Side-chain changes in an antibody Fv modeled against a Paenibacillus sigma factor

The binder covers a mostly helical surface on an ECF-subfamily RNA polymerase sigma-70 factor from Paenibacillus, where hydrophobic side chains lie between basic and acidic ones. All structures and binding effects here are computed and would need experiments to confirm them.

Target sequence: MKRQTTEENLELQAFMKQQSPMTRLLIQLKYVEGYTIEEITEMTEMPLNTIKAKIDNTIKLFKQNRRGIM

Starting antibody variable domains: VH: DVQLQESGPGLVKPSQSLSLTCSVTGYSITSGYFWSWIRQFPGNKLEWMGYISYSGRTFFNPSLKSRFSITRDTSKNQFFLKLNSVTTEDTATYYCTRVVLEGIYFDFWGQGTSVTVSS VL: DIQLTQTTSSLSASLGDRVTISCRASQDYSNNINWYQQKPDGTVKLLIYYASNLHSGVPSRFTASGSGRDYSLAISNLEQEDIATYFCQQSYILPWTFGGGTKLEIK

Computed backbone of the complex, before any changes:
Amino acid sequence: MKRQTTEENLELQAFMKQQSPMTRLLIQLKYVEGYTIEEITEMTEMPLNTIKAKIDNTIKLFKQNRRGIM
Amino acid sequence: DVQLQESGPGLVKPSQSLSLTCSVTGYSITSGYFWSWIRQFPGNKLEWMGYISYSGRTFFNPSLKSRFSITRDTSKNQFFLKLNSVTTEDTATYYCTRVVLEGIYFDFWGQGTSVTVSS
Amino acid sequence: DIQLTQTTSSLSASLGDRVTISCRASQDYSNNINWYQQKPDGTVKLLIYYASNLHSGVPSRFTASGSGRDYSLAISNLEQEDIATYFCQQSYILPWTFGGGTKLEIK
């Protein structure tokens, strides 16, 4: 079983603070609470494609930031 | 102007269900926004409980799930809180509120209704 | 852990004064802080959303600022109707939580 390091948790927190309130909510619903994209669209009334795009772009930017060490 | 008003019993016995109504005027609960319940315990602590959306979908505070439901009657422009198997720890003033989810804030509140859970 | 602390539970001030109410977050909430006024009769109104935006109809003598973990609500030129309890609320991470409140009294 893998555990996140304290450094990885701090990096995620720093990255998430740069995101809009809605984007943070979407990530929390998907990855912390475990909801499907279909459930999230119902909970937030946001179009499914918009949710998917925001989540995918956020994950991409997070991976880029980790590599860049900022 | 949008107004919200809570109603329901002020006294409920332990193990019974608490049922509250929020009546909304000045805006249709099916036209937009998210319609929420917040409670305030003795000592001022506020706790967001959950919401029902303008299309009838619900979302609950993850820390509180499995003890209550939020429903609505769109013909009366009302939404409801039902909390099952209450204990004295559910004694609080209950507020209904409107949520602006994009910015995540509660822009209109009802007057609040006091509920005491006591034998 | 997700906590908002309003360490001052009660304040007294005179009419015309300026007061500042503090809210300290357990982590950097990146300006995701809202402020509410609860009058003695229990009515609650939104004052400030997203750290510094004044809600419609709120007098301009209410201002708010902060960053990182430290946020504040300032009320200038205190008036009698400002007797209330003031709450901060974080919208950064679920569950959305409130501070414990600061009661303002006019002496």
């Amino acid at each position: 079983m893998k555990r996140q390091t304290t450094e990885e948790n701090l990096e995620l927190q720093a990255f998430m603070k740069q995101q809009s309130p809605m984007t943070r909510l979407l990530i929390q619903l998907k990855y912390v609470e475990g909801y499907t994209i279909e459930e999230i669209t119902e909970m937030t009334e946001m179009p499914l494609n918009t949710i998917k795009a925001k989540i995918d772009n956020t994950i991409k930017l997070f991976k880029q930031n980790r590599r860049g060490i900022m | 102007d949008v107004q919200l008003q809570e109603s329901g019993p002020g006294l409920v016995k332990p193990s019974q269900s608490l049922s509250l109504t929020c009546s909304v005027t000045g805006y249709s609960i099916t036209s937009g926004y998210f319609w929420s319940w917040i409670r305030q315990f003795p000592g001022n602590k506020l706790e967001w409980m959950g919401y029902i959306s303008y299309s009838g979908r619900t979302f609950f505070n993850p820390s509180l799930k499995s003890r209550f439901s939020i429903t609505r009657d769109t013909s009366k422009n009302q939404f409801f809180l039902k909390l099952n198997s209450v204990t004295t720890e559910d004694t609080a003033t209950y507020y209904c509120t409107r949520v602006v989810l994009e910015g995540i804030y509660f822009d209109f509140w009802g007057q609040g209704t006091s509920v005491t859970v006591s034998s | 852990d997700i906590q908002l602390t309003q360490t001052t539970s009660s304040l007294s001030a005179s009419l015309g004064d300026r007061v500042t109410i503090s809210c300290r977050a357990s982590q950097d909430y990146s300006n995701n802080i809202n402020w509410y006024q609860q009058k003695p009769d229990g009515t609650v109104k939104l004052l400030i959303y997203y750290a510094s935006n004044l809600h419609s109809g709120v007098p301009s003598r209410f201002t708010a600022s902060g960053s990182g973990r430290d946020y504040s609500l300032a009320i200038s030129n205190l008036e009698q109707e400002d007797i209330a309890t003031y709450f901060c609320q974080q919208s950064y991470i679920l569950p959305w939580t409130f501070g414990g409140g600061t009661k303002l009294e006019i002496k």

Numbering is sequential along each chain. Each variant is built on and compared with the template, the best design so far.

The heavy-chain p.Phe34Met variant's predicted affinity stays about level with the template's. Methionine packs against target Thr44 and Glu45 as phenylalanine does, so an aromatic ring seems unnecessary for this CDR-H1 contact. Phenylalanine is retained.

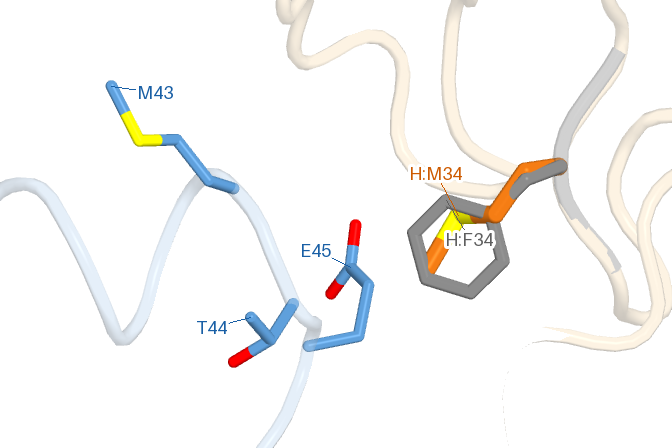
Heavy-chain p.Phe34Met beside target Met43, Thr44 and Glu45, with the old side chain gray, the new one orange and target residues blue. In every panel, a dashed line is a polar contact in that particular model; the discussion ignores those that don't recur across predictions.

The modeled complex suggests that heavy-chain p.Leu101Asn + p.Ile104Asn greatly loosens binding. In the template's CDR-H3, Leu101 rests on target Met22, Leu25 and Thr44, and Ile104 on target Pro21 and Leu25. The variant has no reliable docking position, plausibly because polar amides suit this largely hydrophobic patch poorly.

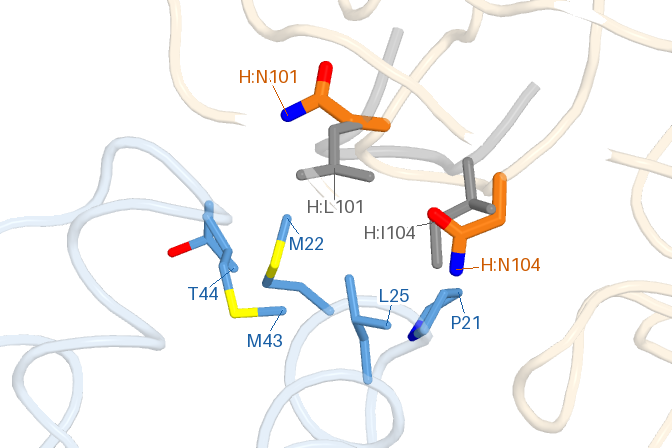
Heavy-chain p.Leu101Asn + p.Ile104Asn with target Pro21, Met22, Leu25, Met43 and Thr44.

For heavy-chain p.Gly103Leu, predicted binding is higher. Glycine at this CDR-H3 position makes no consistent contact, whereas leucine grazes target Pro21. Extra nonpolar cover may help, although so light a touch does not fully explain the gain. This variant becomes the template.

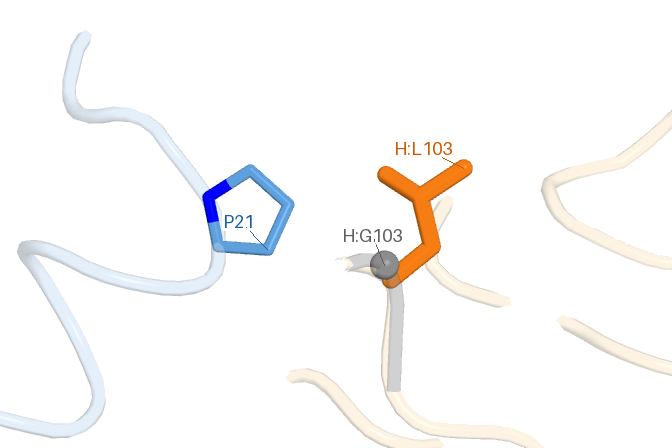
Heavy-chain p.Gly103Leu near target Pro21.

The heavy-chain p.Leu101Asn variant's affinity probably sinks far below the template's. Leucine's packing on target Met22, Leu25 and Thr44 gives way to an unsettled complex even with heavy-chain Ile104 intact. Asparagine is similar in size, which suggests that hydrophobic character matters here.

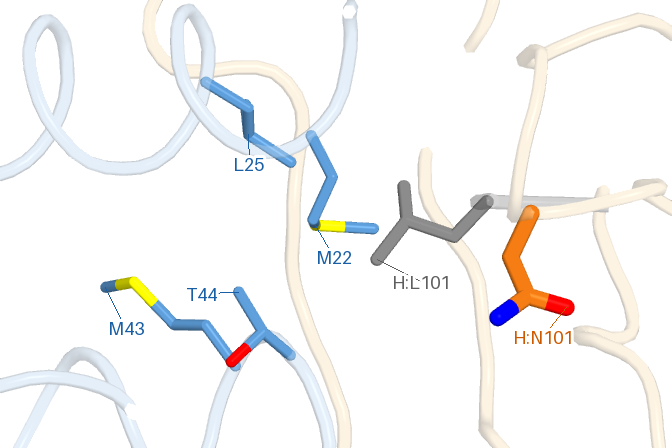
Heavy-chain p.Leu101Asn with target Met22, Leu25, Met43 and Thr44.

Modeling suggests that heavy-chain p.Ser53Gly leaves binding essentially unchanged. Serine in CDR-H2 packs against and hydrogen-bonds to target Glu45, while glycine only brushes it. Neighboring loop residues also engage that glutamate and may make the hydroxyl dispensable. The template keeps serine.

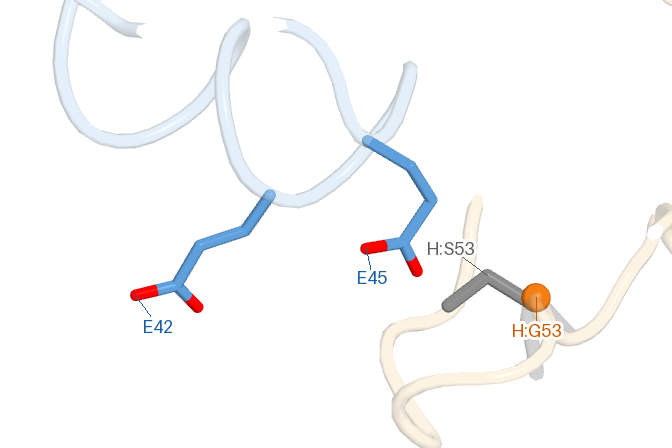
Heavy-chain p.Ser53Gly near target Glu42 and Glu45.

For heavy-chain p.Phe34Tyr + p.Tyr54Leu, computed binding is much lower. In the template, Phe34 lies against target Thr44 and Glu45, and Tyr54 both packs on and hydrogen-bonds to that glutamate. The variant cannot be placed with confidence. Crowding by the new hydroxyl at 34 or loss of the ring and hydroxyl at 54 could be responsible.

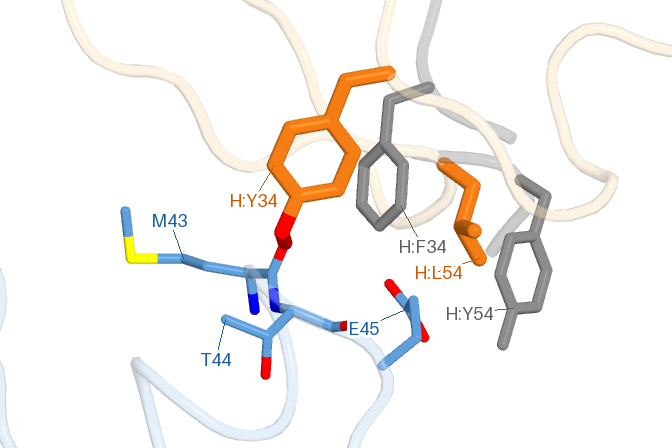
Heavy-chain p.Phe34Tyr + p.Tyr54Leu with target Met43, Thr44 and Glu45.

The affinity of the heavy-chain p.Phe34Leu + light-chain p.Tyr50Phe variant probably falls well below the template's. Phe34 originally packs on target Thr44 and Glu45, while Tyr50 in CDR-L2 just reaches target Pro21. No dependable binding geometry remains. Leucine may lack the reach of phenylalanine or methionine, but the lost tyrosine hydroxyl could also matter.

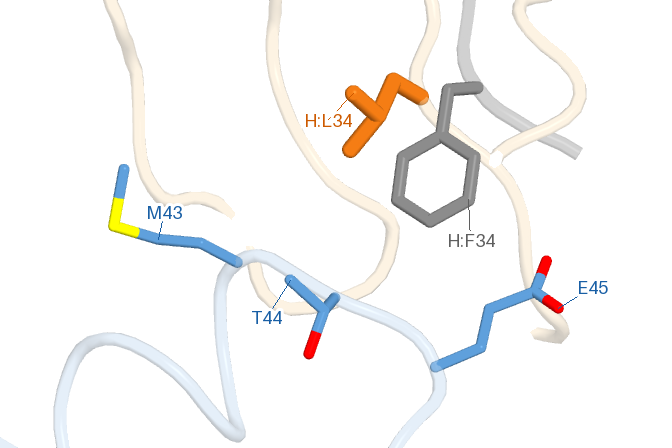
Heavy-chain p.Phe34Leu with target Met43, Thr44 and Glu45.

The modeled complex suggests that heavy-chain p.Arg57His + light-chain p.Trp96Met loosens binding. Histidine in CDR-H2 keeps arginine's packing on target Glu42 but trades the salt bridge there for a hydrogen bond to target Glu45. In CDR-L3, methionine loses tryptophan's contact with target Leu25. This variant alone cannot show which change is costly.

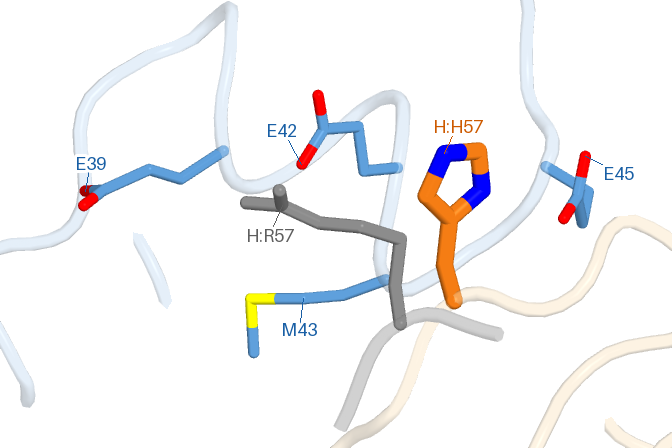
Heavy-chain p.Arg57His with target Glu39, Glu42, Met43 and Glu45.

For heavy-chain p.Ser55Val, expected binding is far lower. Serine hydrogen-bonds to target Glu45 through both its backbone and its side chain; with valine, the docking becomes uncertain. A branched, nonpolar side chain may crowd the carboxylate or strain this part of CDR-H2.

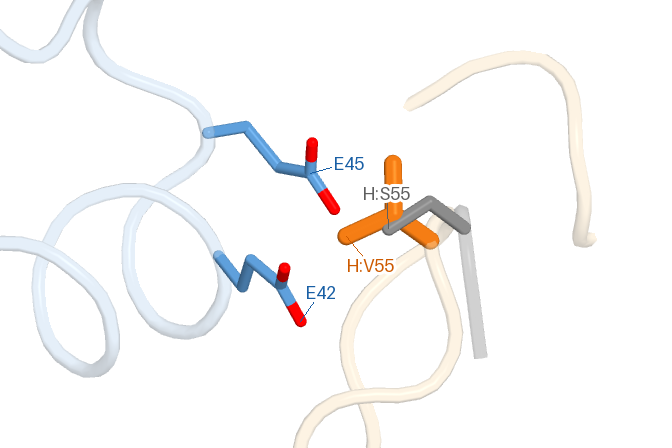
Heavy-chain p.Ser55Val, laid onto the earlier design's pose, near target Glu42 and Glu45.

The heavy-chain p.Phe59Pro variant's predicted affinity drops far below the template's. Phenylalanine in CDR-H2 covers a hydrophobic cluster of target Leu29, Tyr35 and Met43, and the variant finds no credible binding position. Proline probably leaves that cluster uncovered and may also distort the backbone.

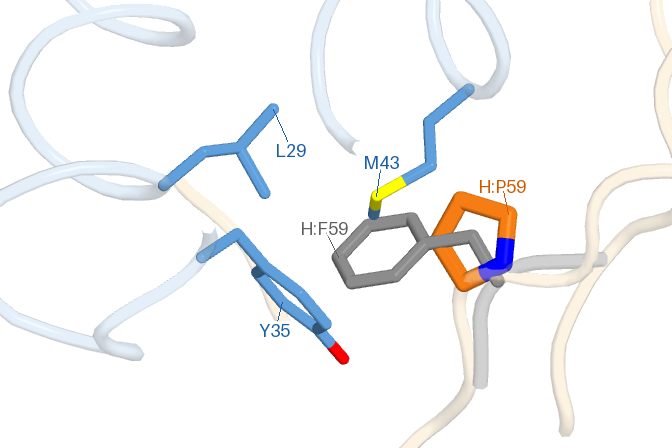
Heavy-chain p.Phe59Pro, laid onto the earlier design's pose, with target Leu29, Tyr35 and Met43.

Modeling suggests that heavy-chain p.Tyr54Arg + p.Leu101Pro sharply weakens binding. The changes remove tyrosine's contacts with target Glu45 and leucine's with target Met22, Leu25 and Thr44, leaving the complex poorly defined. Arginine could in principle pair with glutamate, but any benefit may be masked by proline's short reach and rigid backbone.

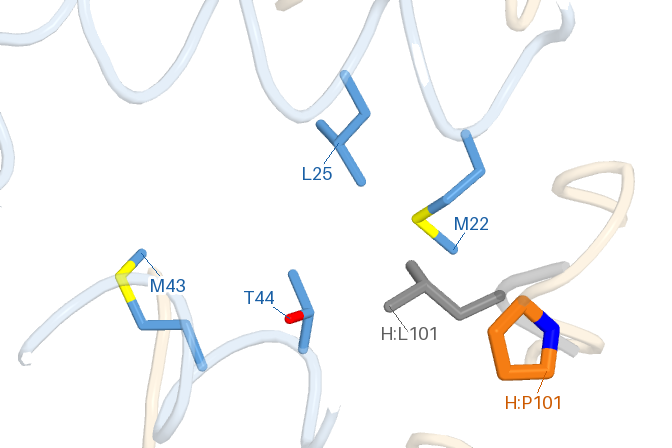
Heavy-chain p.Leu101Pro with target Met22, Leu25, Met43 and Thr44.

For heavy-chain p.Arg57His alone, predicted binding is higher. Histidine again packs on target Glu42 and replaces the salt bridge with a hydrogen bond to target Glu45. The compact ring may fit between these acids better than a long, flexible arginine. The result points to light-chain p.Trp96Met as the liability in the earlier pair. This variant is the new template.

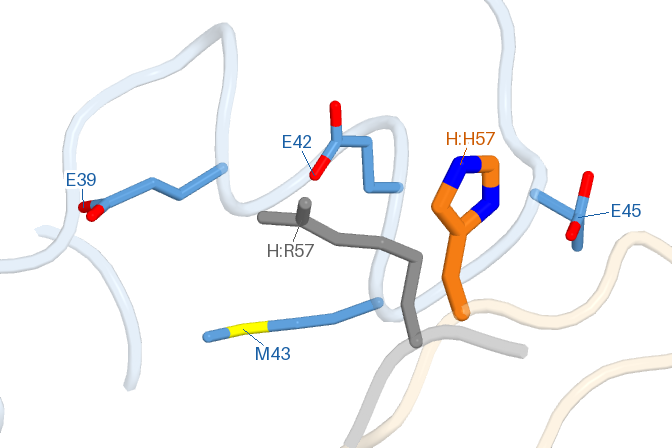
Heavy-chain p.Arg57His with target Glu39, Glu42, Met43 and Glu45.

The heavy-chain p.Ser55Gly + light-chain p.Asn32Thr variant's affinity probably rises above the template's. Glycine gives up serine's side-chain hydrogen bond to target Glu45 but keeps the backbone one, suggesting that valine's problem is bulk or shape more than a missing hydroxyl. Threonine in CDR-L1 preserves asparagine's hydrogen bond to target Arg24 and adds packing on target Pro21, plausibly through its methyl group. Neither change can be credited separately, and both enter the template.

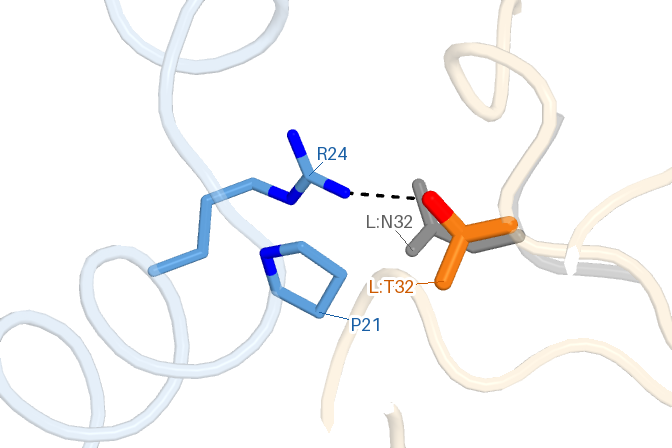
Light-chain p.Asn32Thr with target Pro21 and Arg24.

The modeled complex suggests that heavy-chain p.Phe34Leu + light-chain p.Tyr92Ser greatly loosens binding. Leucine loses phenylalanine's packing on target Thr44 and Glu45 and only skims target Met43. Serine in CDR-L3 keeps the backbone hydrogen bond to target Gln28 and forms a hydrogen bond to target Arg24, but lacks tyrosine's packing on target Lys17 and Arg24 and its bond to the Lys17 backbone. Light-chain Ser30 also lets go of that backbone. Both smaller side chains may contribute to the loss.

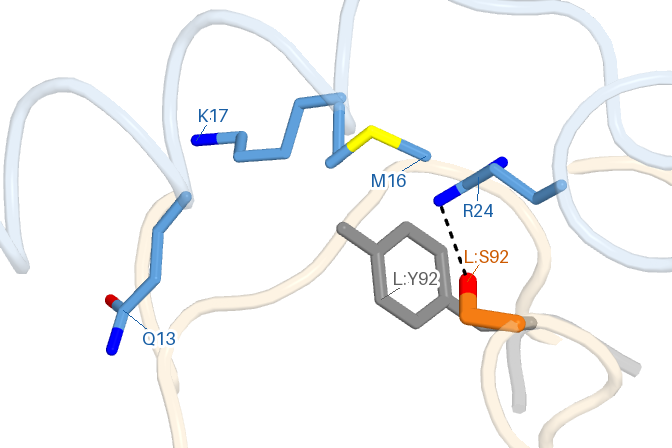
Light-chain p.Tyr92Ser with target Gln13, Met16, Lys17 and Arg24.

For heavy-chain p.Leu101Val, computed binding is much lower. Leucine spans target Met22, Leu25 and Thr44, whereas valine makes only glancing contact with Met22. Taken with the asparagine result, this implies that the site needs length as well as hydrophobicity.

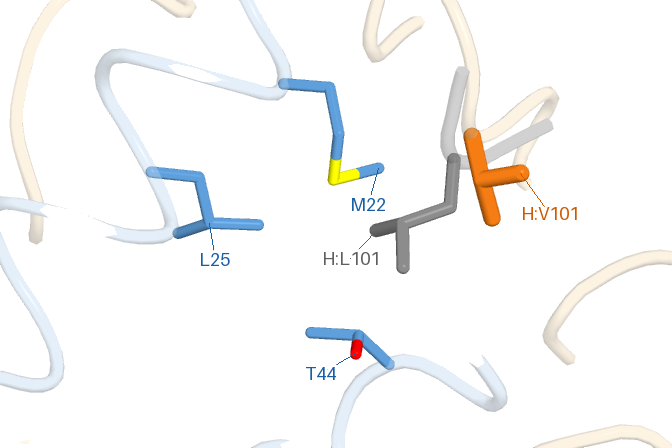
Heavy-chain p.Leu101Val with target Met22, Leu25 and Thr44.

The light-chain p.Tyr92Leu + p.Trp96Tyr variant's affinity probably sinks far below the template's. Leu92 still packs on target Arg24 but loses tyrosine's contacts with target Lys17 and Gln28. Tyr96 only grazes target Leu25 and Gln28, where tryptophan sits against Leu25. Light-chain Asp28 also loses its packing on target Lys17, and light-chain Ser30 its hydrogen bond there, suggesting that the original CDR-L3 aromatics help seat CDR-L1.

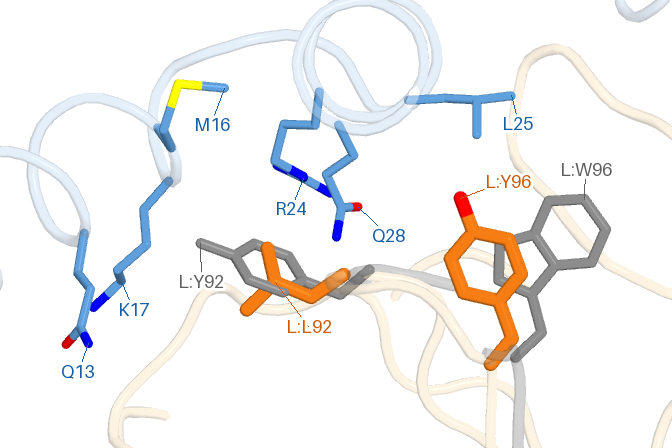
Light-chain p.Tyr92Leu + p.Trp96Tyr with target Gln13, Met16, Lys17, Arg24, Leu25 and Gln28.

Modeling suggests that heavy-chain p.Gly56Arg makes little difference to binding. Both residues make only marginal contact with target Glu45, and arginine forms no salt bridge, probably because this CDR-H2 position faces solvent. Glycine stays.

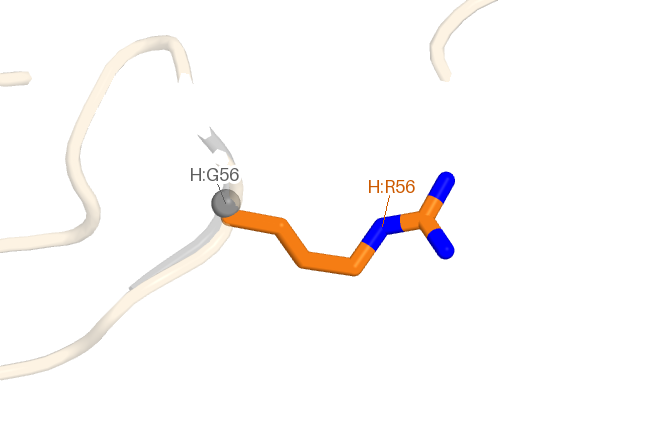
Heavy-chain p.Gly56Arg, with no target residue close enough to be drawn.

For heavy-chain p.His57Arg + light-chain p.Thr32Asn, predicted binding is far lower. The reversions remove histidine's contacts with target Glu42 and Glu45 and threonine's with target Pro21 and Arg24, and no reliable complex emerges. Contacts alone do not explain this, since both restored residues engage the target in the starting design. Heavy-chain Gly55 may be useful only alongside one or both of the newer residues.

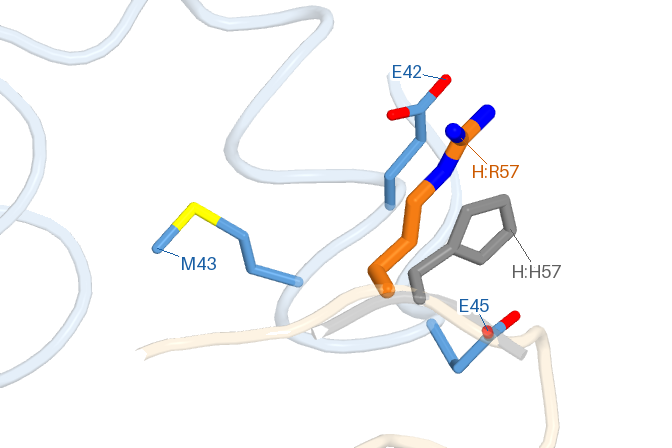
Heavy-chain p.His57Arg, laid onto the earlier design's pose, with target Glu42, Met43 and Glu45.

The best design overall carries heavy-chain p.Ser55Gly + p.Arg57His + p.Gly103Leu and light-chain p.Asn32Thr. It is predicted to bind far better than the start, with a confidently modeled interface in which heavy-chain Leu103 and light-chain Thr32 and Tyr50 all pack on target Pro21.

Final sequences: VH: DVQLQESGPGLVKPSQSLSLTCSVTGYSITSGYFWSWIRQFPGNKLEWMGYISYGGHTFFNPSLKSRFSITRDTSKNQFFLKLNSVTTEDTATYYCTRVVLELIYFDFWGQGTSVTVSS VL: DIQLTQTTSSLSASLGDRVTISCRASQDYSNTINWYQQKPDGTVKLLIYYASNLHSGVPSRFTASGSGRDYSLAISNLEQEDIATYFCQQSYILPWTFGGGTKLEIK

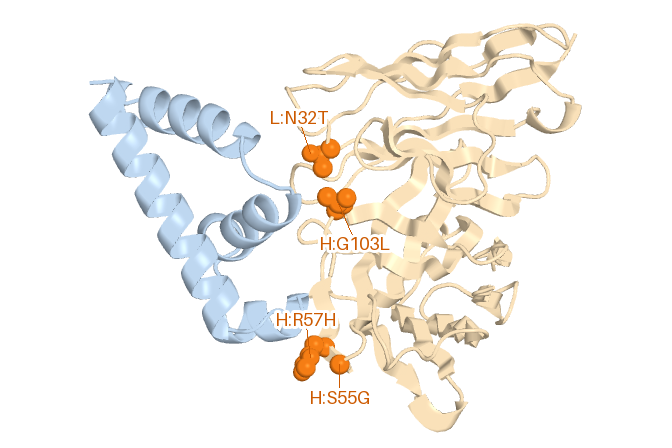
The whole final complex, with the target pale blue, the binder pale orange and side chains that differ from the start as orange spheres.

The predictions favor a binder that covers the target's hydrophobic center with well-fitting side chains. Heavy-chain Leu101 and Ile104 and light-chain Trp96 lie on target Leu25, heavy-chain Phe59 covers target Leu29, Tyr35 and Met43, and heavy-chain Leu103 adds cover at target Pro21. Target Thr44 and Glu45 accept phenylalanine or methionine at heavy-chain 34.

On the acidic side, the models favor histidine at heavy-chain 57 and a small residue at 55 whose backbone can bond to target Glu45, with Tyr54 kept; 53 and 56 appear more permissive. On the basic side, they favor light-chain Tyr92 against target Lys17 and Arg24, and threonine at light-chain 32, supported only in combination with heavy-chain Gly55 and His57. The changes to avoid are polar or shorter residues at heavy-chain 101, valine at 55, proline at 59 and, on evidence from paired changes, leucine at heavy-chain 34 or smaller replacements for light-chain Tyr92 and Trp96.